The starting design was an antibody Fv modelled against a bacterial HTH arsR-type domain-containing protein, with its heavy chain (HC) lying across a largely helical surface and its light chain (LC) reaching a neighbouring strand. All structures and outcomes here came from prediction, not measurement, and may not reflect real binding.

Target sequence: MNHTFNENDKRQLSSVFKALSDPLRIDIIKYLKEIKAEITCGEIGKVMKISKTSGSYHFKILEKAGLITTRKDAREKYIKLNPDTFEKYVTNFWNNL

Starting design: VH: EVQLVQSGAEVKKPGSSVKVSCKASGYSFTLSFISWVRQAPGQGLEWMGEIVPYNGNTYYAQKFQGRVTITADESTSTAYMELSSLRSEDTAVYYCARSRPTSVFSLKYWGQGTLVTVSS VL: NFMLTQPHSVSESPGKTVTISCTRSSGSIGGSYVQWYQQRPGSAPTTVIYRYDKRPSGVPDRFSGSIDSSSNSASLTISGLKTEDEADYYCQSQDDSYTDIVFGGGTKLTVL

Predicted structure:
Amino acid sequence: MNHTFNENDKRQLSSVFKALSDPLRIDIIKYLKEIKAEITCGEIGKVMKISKTSGSYHFKILEKAGLITTRKDAREKYIKLNPDTFEKYVTNFWNNL
Amino acid sequence: EVQLVQSGAEVKKPGSSVKVSCKASGYSFTLSFISWVRQAPGQGLEWMGEIVPYNGNTYYAQKFQGRVTITADESTSTAYMELSSLRSEDTAVYYCARSRPTSVFSLKYWGQGTLVTVSS
Amino acid sequence: NFMLTQPHSVSESPGKTVTISCTRSSGSIGGSYVQWYQQRPGSAPTTVIYRYDKRPSGVPDRFSGSIDSSSNSASLTISGLKTEDEADYYCQSQDDSYTDIVFGGGTKLTVL
Repeated sequence: MNHTFNENDKRQLSSVFKALSDPLRIDIIKYLKEIKAEITCGEIGKVMKISKTSGSYHFKILEKAGLITTRKDAREKYIKLNPDTFEKYVTNFWNNL
Repeated sequence: EVQLVQSGAEVKKPGSSVKVSCKASGYSFTLSFISWVRQAPGQGLEWMGEIVPYNGNTYYAQKFQGRVTITADESTSTAYMELSSLRSEDTAVYYCARSRPTSVFSLKYWGQGTLVTVSS
Repeated sequence: NFMLTQPHSVSESPGKTVTISCTRSSGSIGGSYVQWYQQRPGSAPTTVIYRYDKRPSGVPDRFSGSIDSSSNSASLTISGLKTEDEADYYCQSQDDSYTDIVFGGGTKLTVL
């Protein structure tokens, strides 16, 4: 049975490709892939030399697309890549149309 | 085992510059931050700045902006801190310190310190 | 930027408990992790607490860290004091923009 994108998938897919259309967000993803661990939003923002406001903007776009997941521990927000979203909407984009 | 080995003590005249080296071993050099922290005699710790070797990005404390330059050489796993226009109040022990990639604000590993004496 | 204010000195007897405070002047103490460093004379600092309350391997469990939102402060608590705990202690955090690392002024602990 072939899998096809439903209407919710189409909205998510649009968000994914919008998130990937910015070179800075690609660099954020590349760094997160390199460290293979959770990191705080503040720490990744420092790596990328972006302001707190700019960082929040980019992380919100990535999170809305489901490309990162976040958790709050005490007063810190941790982020990590969500590989399943990449698999479904990027790697298998053609196969799932 | 992570080690940070700094260059030896220096005596400098006012107005000159000093460049202290910090050779790192152990963890991947490019995935951790390297900070420089100084301590004047009888005084507390003072952060000067840091470098992210992954992409060469630098951050400098406002007090030192314009006088400090921090660089890194990945091929030798060595960071450098250069402080220019030296004054007597720059007499201090200068430390390099290294964070982990996933805790970049925590200075886990410290060099032995380098005494820089600025006297006329 | 902001300041981290520590008491200049504290003293206590062996076997007792001491708490060293670290008050943040602006921004929330809970918005950025706090680390604690121990420095003995003539030596480089060593980490005793990171990320508010975590101990590195090799640090005794009599060292603990905490924060208090109402006073906007972090605390280092050392129970069962030993004479070897006599040292300078520094708290450290980062600014709200996550660019600058800031140290507290340091606290000299005397064990009498």

Residues are numbered sequentially along each chain, not by an antibody scheme, and those without an HC or LC label belong to the target. HC Phe33 and HC Phe105 lay against Lys46 and its neighbours, while salt bridges joined HC Glu50 to Lys46 and LC Arg51 to Glu43. On one flank, HC Leu31 and HC Tyr54 met Tyr31; on the other, LC Tyr33 contacted Glu76 and Tyr78. Each design was made from, and compared with, the best so far, called the template.

HC F105K ranked lower than the starting design. The phenylalanine in CDR-H3 had covered Gly42, Glu43 and Lys46, and with lysine the complex could not be placed reliably. Losing the ring and bringing a positive charge near Lys46 probably outweighed any attraction to Glu43.

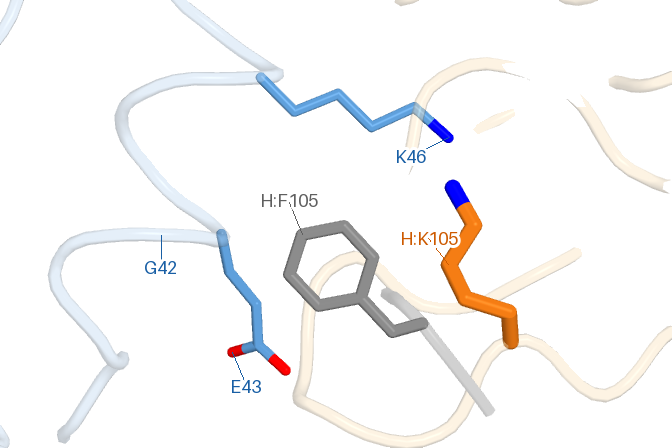
HC F105K beside Gly42, Glu43 and Lys46, with the old side chain in gray, the new one in orange and target residues in blue. These views use one predicted model apiece and draw its polar contacts as dashes; a bond that most other predictions lack is treated as absent in the text.

HC P101Y + LC G30Q was predicted to bind worse. HC Pro101 had only grazed Tyr31, Ile35 and Ile39, as LC Gly30 had Arg75, yet the design gave no dependable pose. Proline and glycine both influence loop shape, so either substitution may have disturbed the backbone.

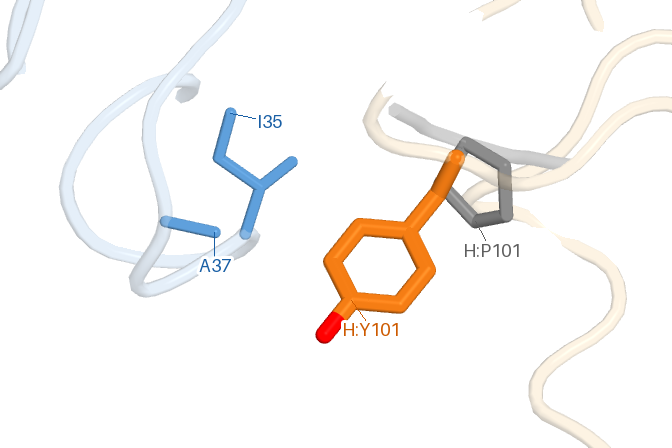
HC P101Y near Ile35 and Ala37.

Predicted affinity was lower with HC V104R. The valine had rested on Glu43 and hydrogen-bonded to it through its backbone. Arginine could in principle pair with that glutamate, but the binding mode became uncertain, suggesting that a long cationic side chain fitted poorly so close to Lys46.

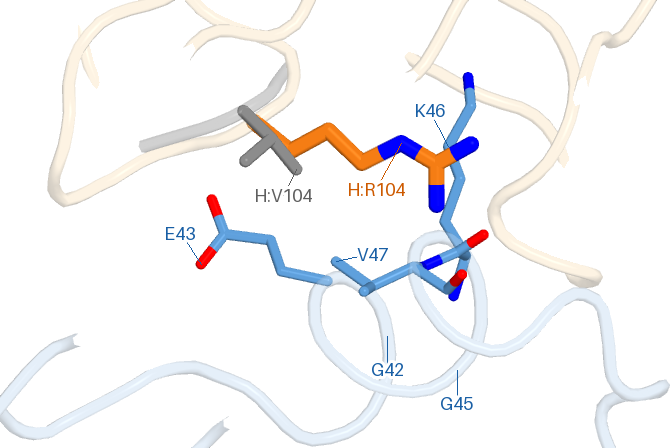
HC V104R laid onto the template's pose, with Glu43, Lys46 and Val47.

HC L31F + LC Y98G ranked higher and became the template. Where leucine had reached only Tyr31, HC Phe31 also covered Glu34 and Ile35, plausibly because a broad ring spans more of the helix. LC Gly98 gave up the tyrosine's contact with Gly42 and merely brushed Lys46 and Lys52. Elsewhere, HC Tyr54 gained a hydrogen bond to Glu34, while the LC Arg51 salt bridge and the LC Tyr33 bond to Tyr78 were lost. Neither substitution was tested alone.

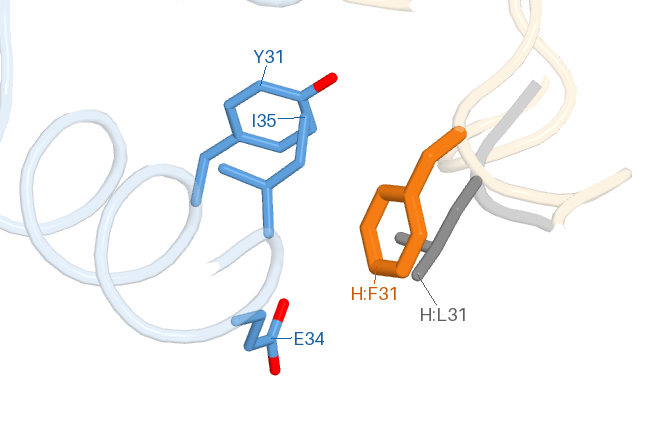
HC L31F with Tyr31, Glu34 and Ile35.

HC F29S was expected to help and was carried forward. The phenylalanine had made no consistent target contact, whereas the small polar serine hydrogen-bonded to Glu34. The pose also shifted: HC Tyr27 bonded to Glu34, HC Tyr54 bonded to Asp27, and HC Phe31 exchanged Ile35 for Lys30. The benefit may have come from this repositioning as well as from the serine's own bond.

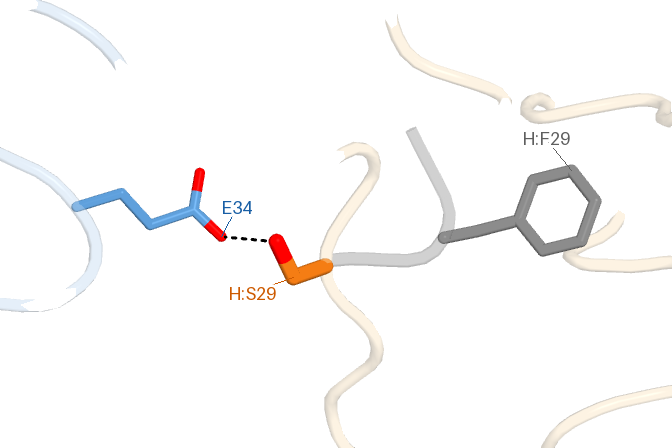
HC F29S and Glu34, with the old binder laid onto the new pose.

HC V52F + HC V104P + LC S32V + LC Y33F was predicted to bind better, and all four substitutions entered the template. HC Phe52 settled against Val47, which valine had scarcely reached. HC Pro104 kept the contacts with Glu43, Lys46 and Val47, perhaps while stiffening the loop. LC Phe33 lost the hydroxyl's bond to Glu76 but lay across Thr40, Glu43 and Glu76, and LC Val32, like the serine before it, had no stable contact. New hydrogen bonds linked HC Tyr54 to Lys30 and LC Gln94 to Lys46. Broader packing was a plausible cause, though no single substitution could be credited.

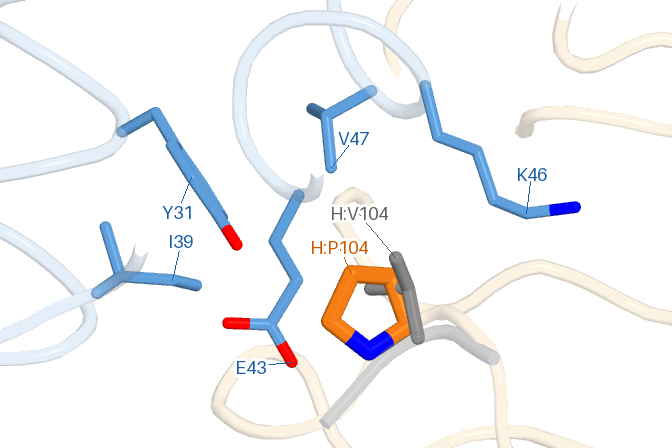
HC V104P among Tyr31, Ile39, Glu43, Lys46 and Val47.

HC F31D + HC F52I + HC Y54N + HC F105Q ranked far lower. It removed four aromatic side chains that had covered Asp27, Lys30, Tyr31 and Glu34 on one side and Gly42, Glu43, Lys46 and Val47 on the other. No trustworthy pose remained, presumably because the smaller, mostly polar replacements could not supply that surface.

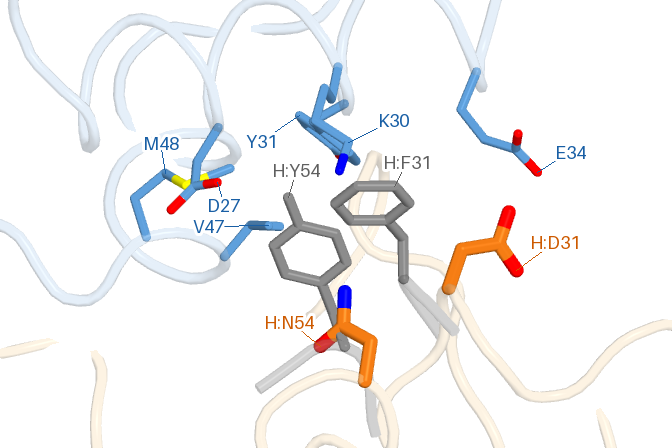
HC F31D + HC Y54N laid onto the template's pose, near Asp27, Lys30, Tyr31 and Glu34.

With HC R100T + HC P104A, predicted affinity was much lower. Alanine retained Lys46 but lost the proline's contacts with Glu43 and Val47, which may have left the centre underfilled. Neither residue at HC position 100 engaged the target steadily, although an effect on loop shape could not be excluded.

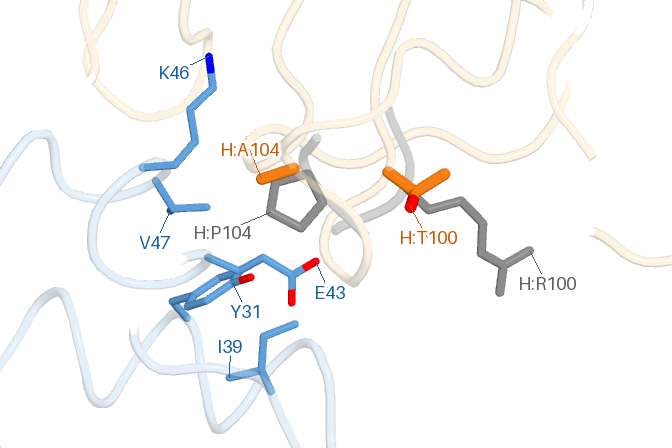
HC P104A + HC R100T with Tyr31, Ile39, Glu43, Lys46 and Val47.

LC F33L + LC Y52W was expected to hurt considerably. Leucine kept Glu43 but no longer reached Thr40 or Glu76, and LC Gln94 lost its hold on Lys46. The tryptophan lay against Arg75 and Glu76, where tyrosine had only skimmed Glu76. This added contact at the edge apparently did not offset the losses nearer the centre.

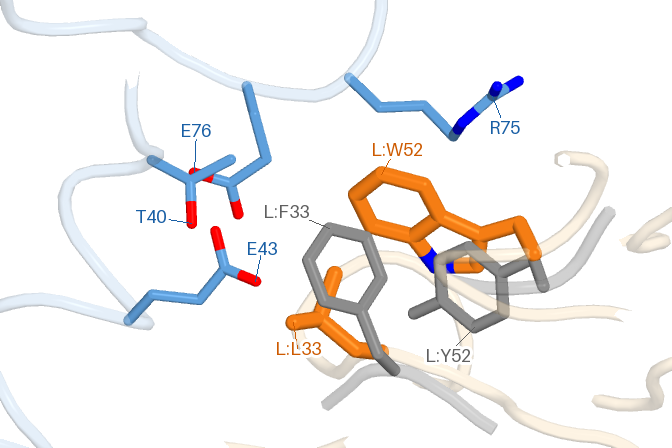
LC F33L + LC Y52W beside Thr40, Glu43, Arg75 and Glu76.

HC F52S + LC G98Q ranked lower. Serine gave up most of the ring's contact with Val47. The glutamine leaned on Lys46 and bonded to its backbone, replacing the glycine's backbone bond to Lys49. Hydrogen bonds to Glu34 and Lys30 also disappeared, so the cost may have extended beyond the uncovered valine.

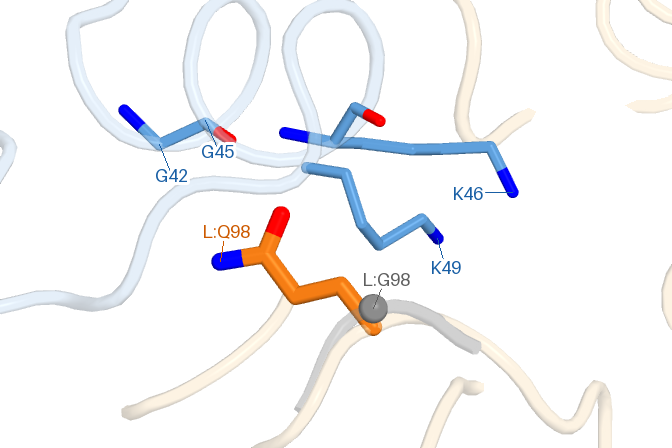
LC G98Q with Gly42, Gly45, Lys46 and Lys49.

HC P104Y + LC Q94E was predicted to bind far worse. Both original residues had contacted Lys46, the proline also meeting Glu43 and Val47, and the new complex could not be modelled with confidence. Tyrosine may have been too bulky for this site, but its effect could not be separated from that of the added negative charge.

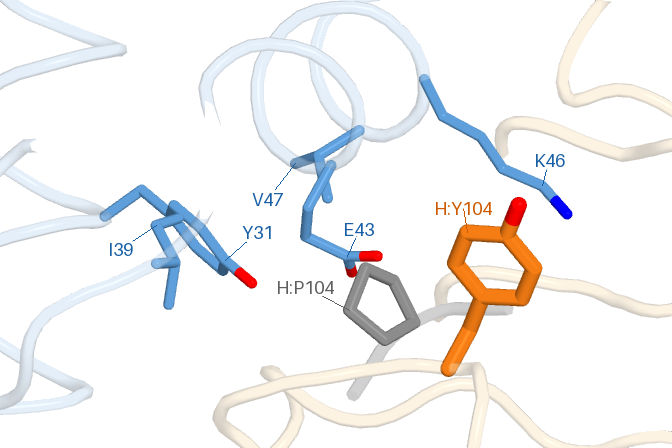
HC P104Y among Tyr31, Ile39, Glu43, Lys46 and Val47.

HC S103T + LC R51K lowered predicted affinity. Threonine, like serine, made only glancing contact with Glu43, and lysine preserved the arginine's salt bridge to it. HC Phe33 even gained contact with Lys49, so the contacts did not explain the decline.

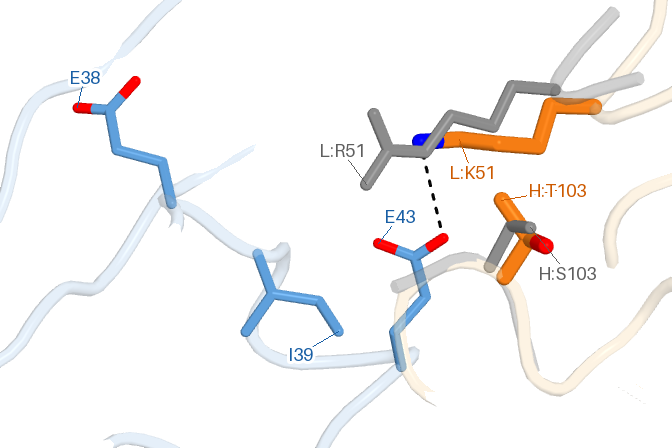
LC R51K + HC S103T near Glu38, Ile39 and Glu43.

LC G30W ranked below the template. Tryptophan lay against Arg75, which glycine had hardly touched, so lost contact was not an evident cause. The loop may favor glycine's backbone freedom, a reading consistent with the earlier design containing LC G30Q.

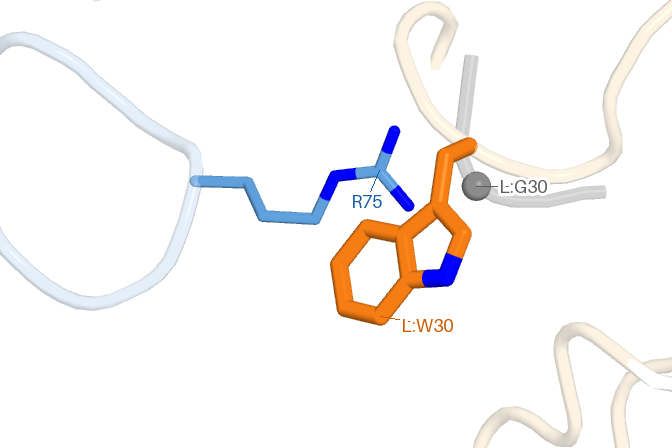
LC G30W beside Arg75.

Much weaker binding was predicted for HC F105Y + LC R51H. Tyrosine kept the phenylalanine's packing and added a hydrogen bond to the Gly42 backbone, while histidine reduced the Glu43 salt bridge to a hydrogen bond. Histidine is mostly neutral, so the lost charge pair was a likely cost, though burying a hydroxyl could also have contributed.

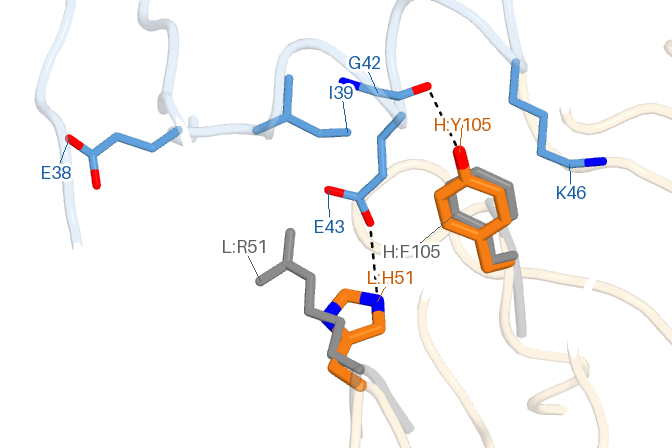
HC F105Y + LC R51H with Glu38, Ile39, Gly42, Glu43 and Lys46.

HC F31L + LC F33Y, which restored two starting residues, ranked far lower. Leucine held Tyr31 and Glu34 but lost Lys30, and the bonds from HC Ser29 to Glu34 and HC Tyr54 to Asp27 vanished. LC Tyr33 hydrogen-bonded to Thr40 and Glu76 but no longer packed against Thr40. The result supported phenylalanine at one or both positions.

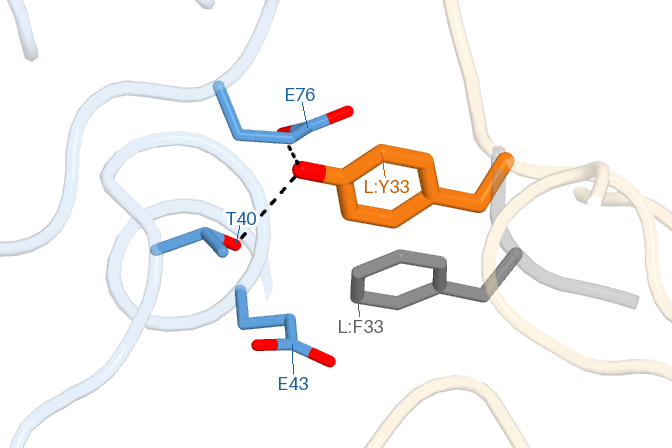
LC F33Y with Thr40, Glu43 and Glu76.

Predicted affinity was higher with HC Y59E + LC Q94S, which became the template. The tyrosine had simply rested against Lys49, whereas HC Glu59 formed a salt bridge with it. LC Ser94 gave up the glutamine's contacts with Lys46, and the backbone of LC Gly98 switched its hydrogen bond from Lys49 to Lys46. Each lysine now had a glutamate partner, a plausible source of the gain, although the substitutions were not tested separately.

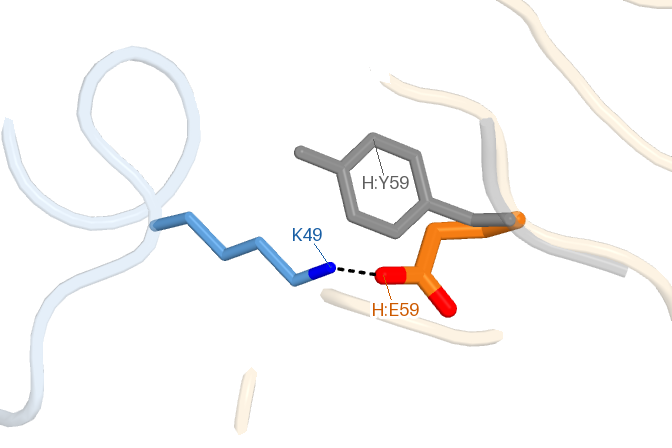
HC Y59E beside Lys49.

LC G98A left predicted binding essentially unchanged and was not retained. Alanine kept the backbone bond to Lys46 and added some packing against it, suggesting that a methyl group fitted there but contributed little.

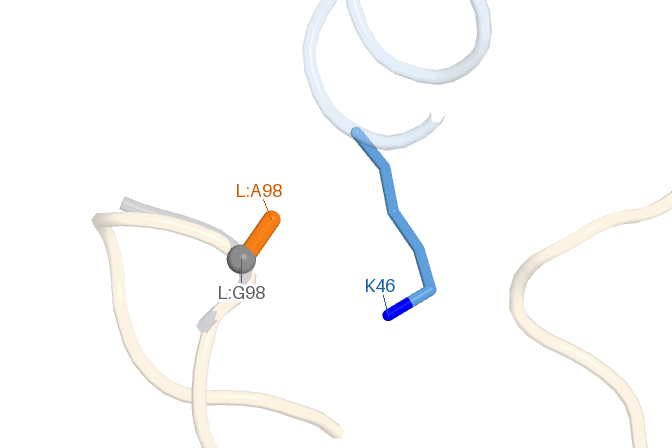
LC G98A beside Lys46.

HC F33D + HC S103N was expected to hurt severely. HC Phe33 had covered Lys46 and Val47, whereas HC Ser103 had been at the fringe of Glu43, and the design yielded no reliable pose. Loss of the ring seemed the likelier cause, since aspartate, though opposite in charge to Lys46, is a poor cover for valine or the lysine's hydrocarbon stem.

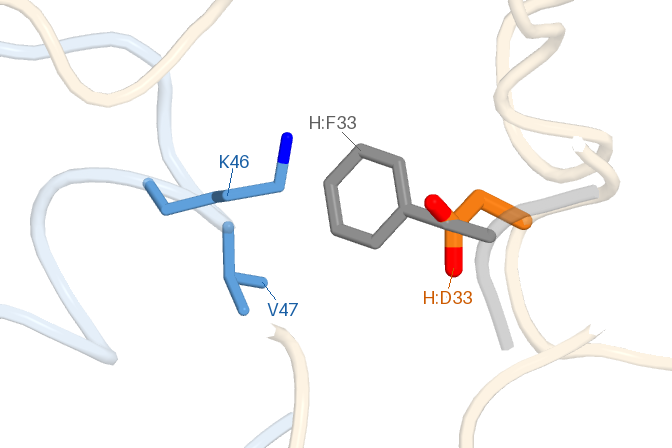
HC F33D laid onto the template's pose, with Lys46 and Val47.

The best design overall carried HC F29S + L31F + V52F + Y59E + V104P and LC S32V + Y33F + Q94S + Y98G. It ranked far higher than the starting design, and its interface was predicted with confidence.

Final design: VH: EVQLVQSGAEVKKPGSSVKVSCKASGYSSTFSFISWVRQAPGQGLEWMGEIFPYNGNTEYAQKFQGRVTITADESTSTAYMELSSLRSEDTAVYYCARSRPTSPFSLKYWGQGTLVTVSS VL: NFMLTQPHSVSESPGKTVTISCTRSSGSIGGVFVQWYQQRPGSAPTTVIYRYDKRPSGVPDRFSGSIDSSSNSASLTISGLKTEDEADYYCQSSDDSGTDIVFGGGTKLTVL

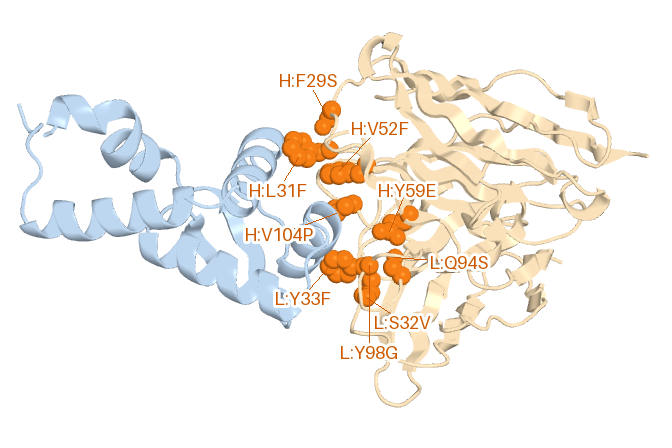
The final complex, with the target in pale blue, the binder in pale orange and side chains that differ from the start as orange spheres.

The predictions favored a nonpolar centre over Gly42, Glu43, Lys46 and Val47, formed by phenylalanines at HC positions 33, 52 and 105 and the compact HC Pro104. Around it, they favored matched charges: HC Glu50 with Lys46, HC Glu59 with Lys49, and LC Arg51 with Glu43. On the helix from Asp27 to Glu34, the preferred arrangement combined the rings of HC Phe31 and HC Tyr54 with a small hydrogen-bonding HC Ser29. The opposite flank suited LC Phe33 over Thr40 and Glu76, along with glycine at LC position 30 and glycine or alanine at LC position 98.

Although many substitutions were tested only in combination, the predictions argued against replacing the central rings with polar or charged residues, against arginine, tyrosine or alanine at HC position 104, and against exchanging LC Arg51. Adding bulky side chains near Arg75 made new contacts, but those designs had lower predicted affinity.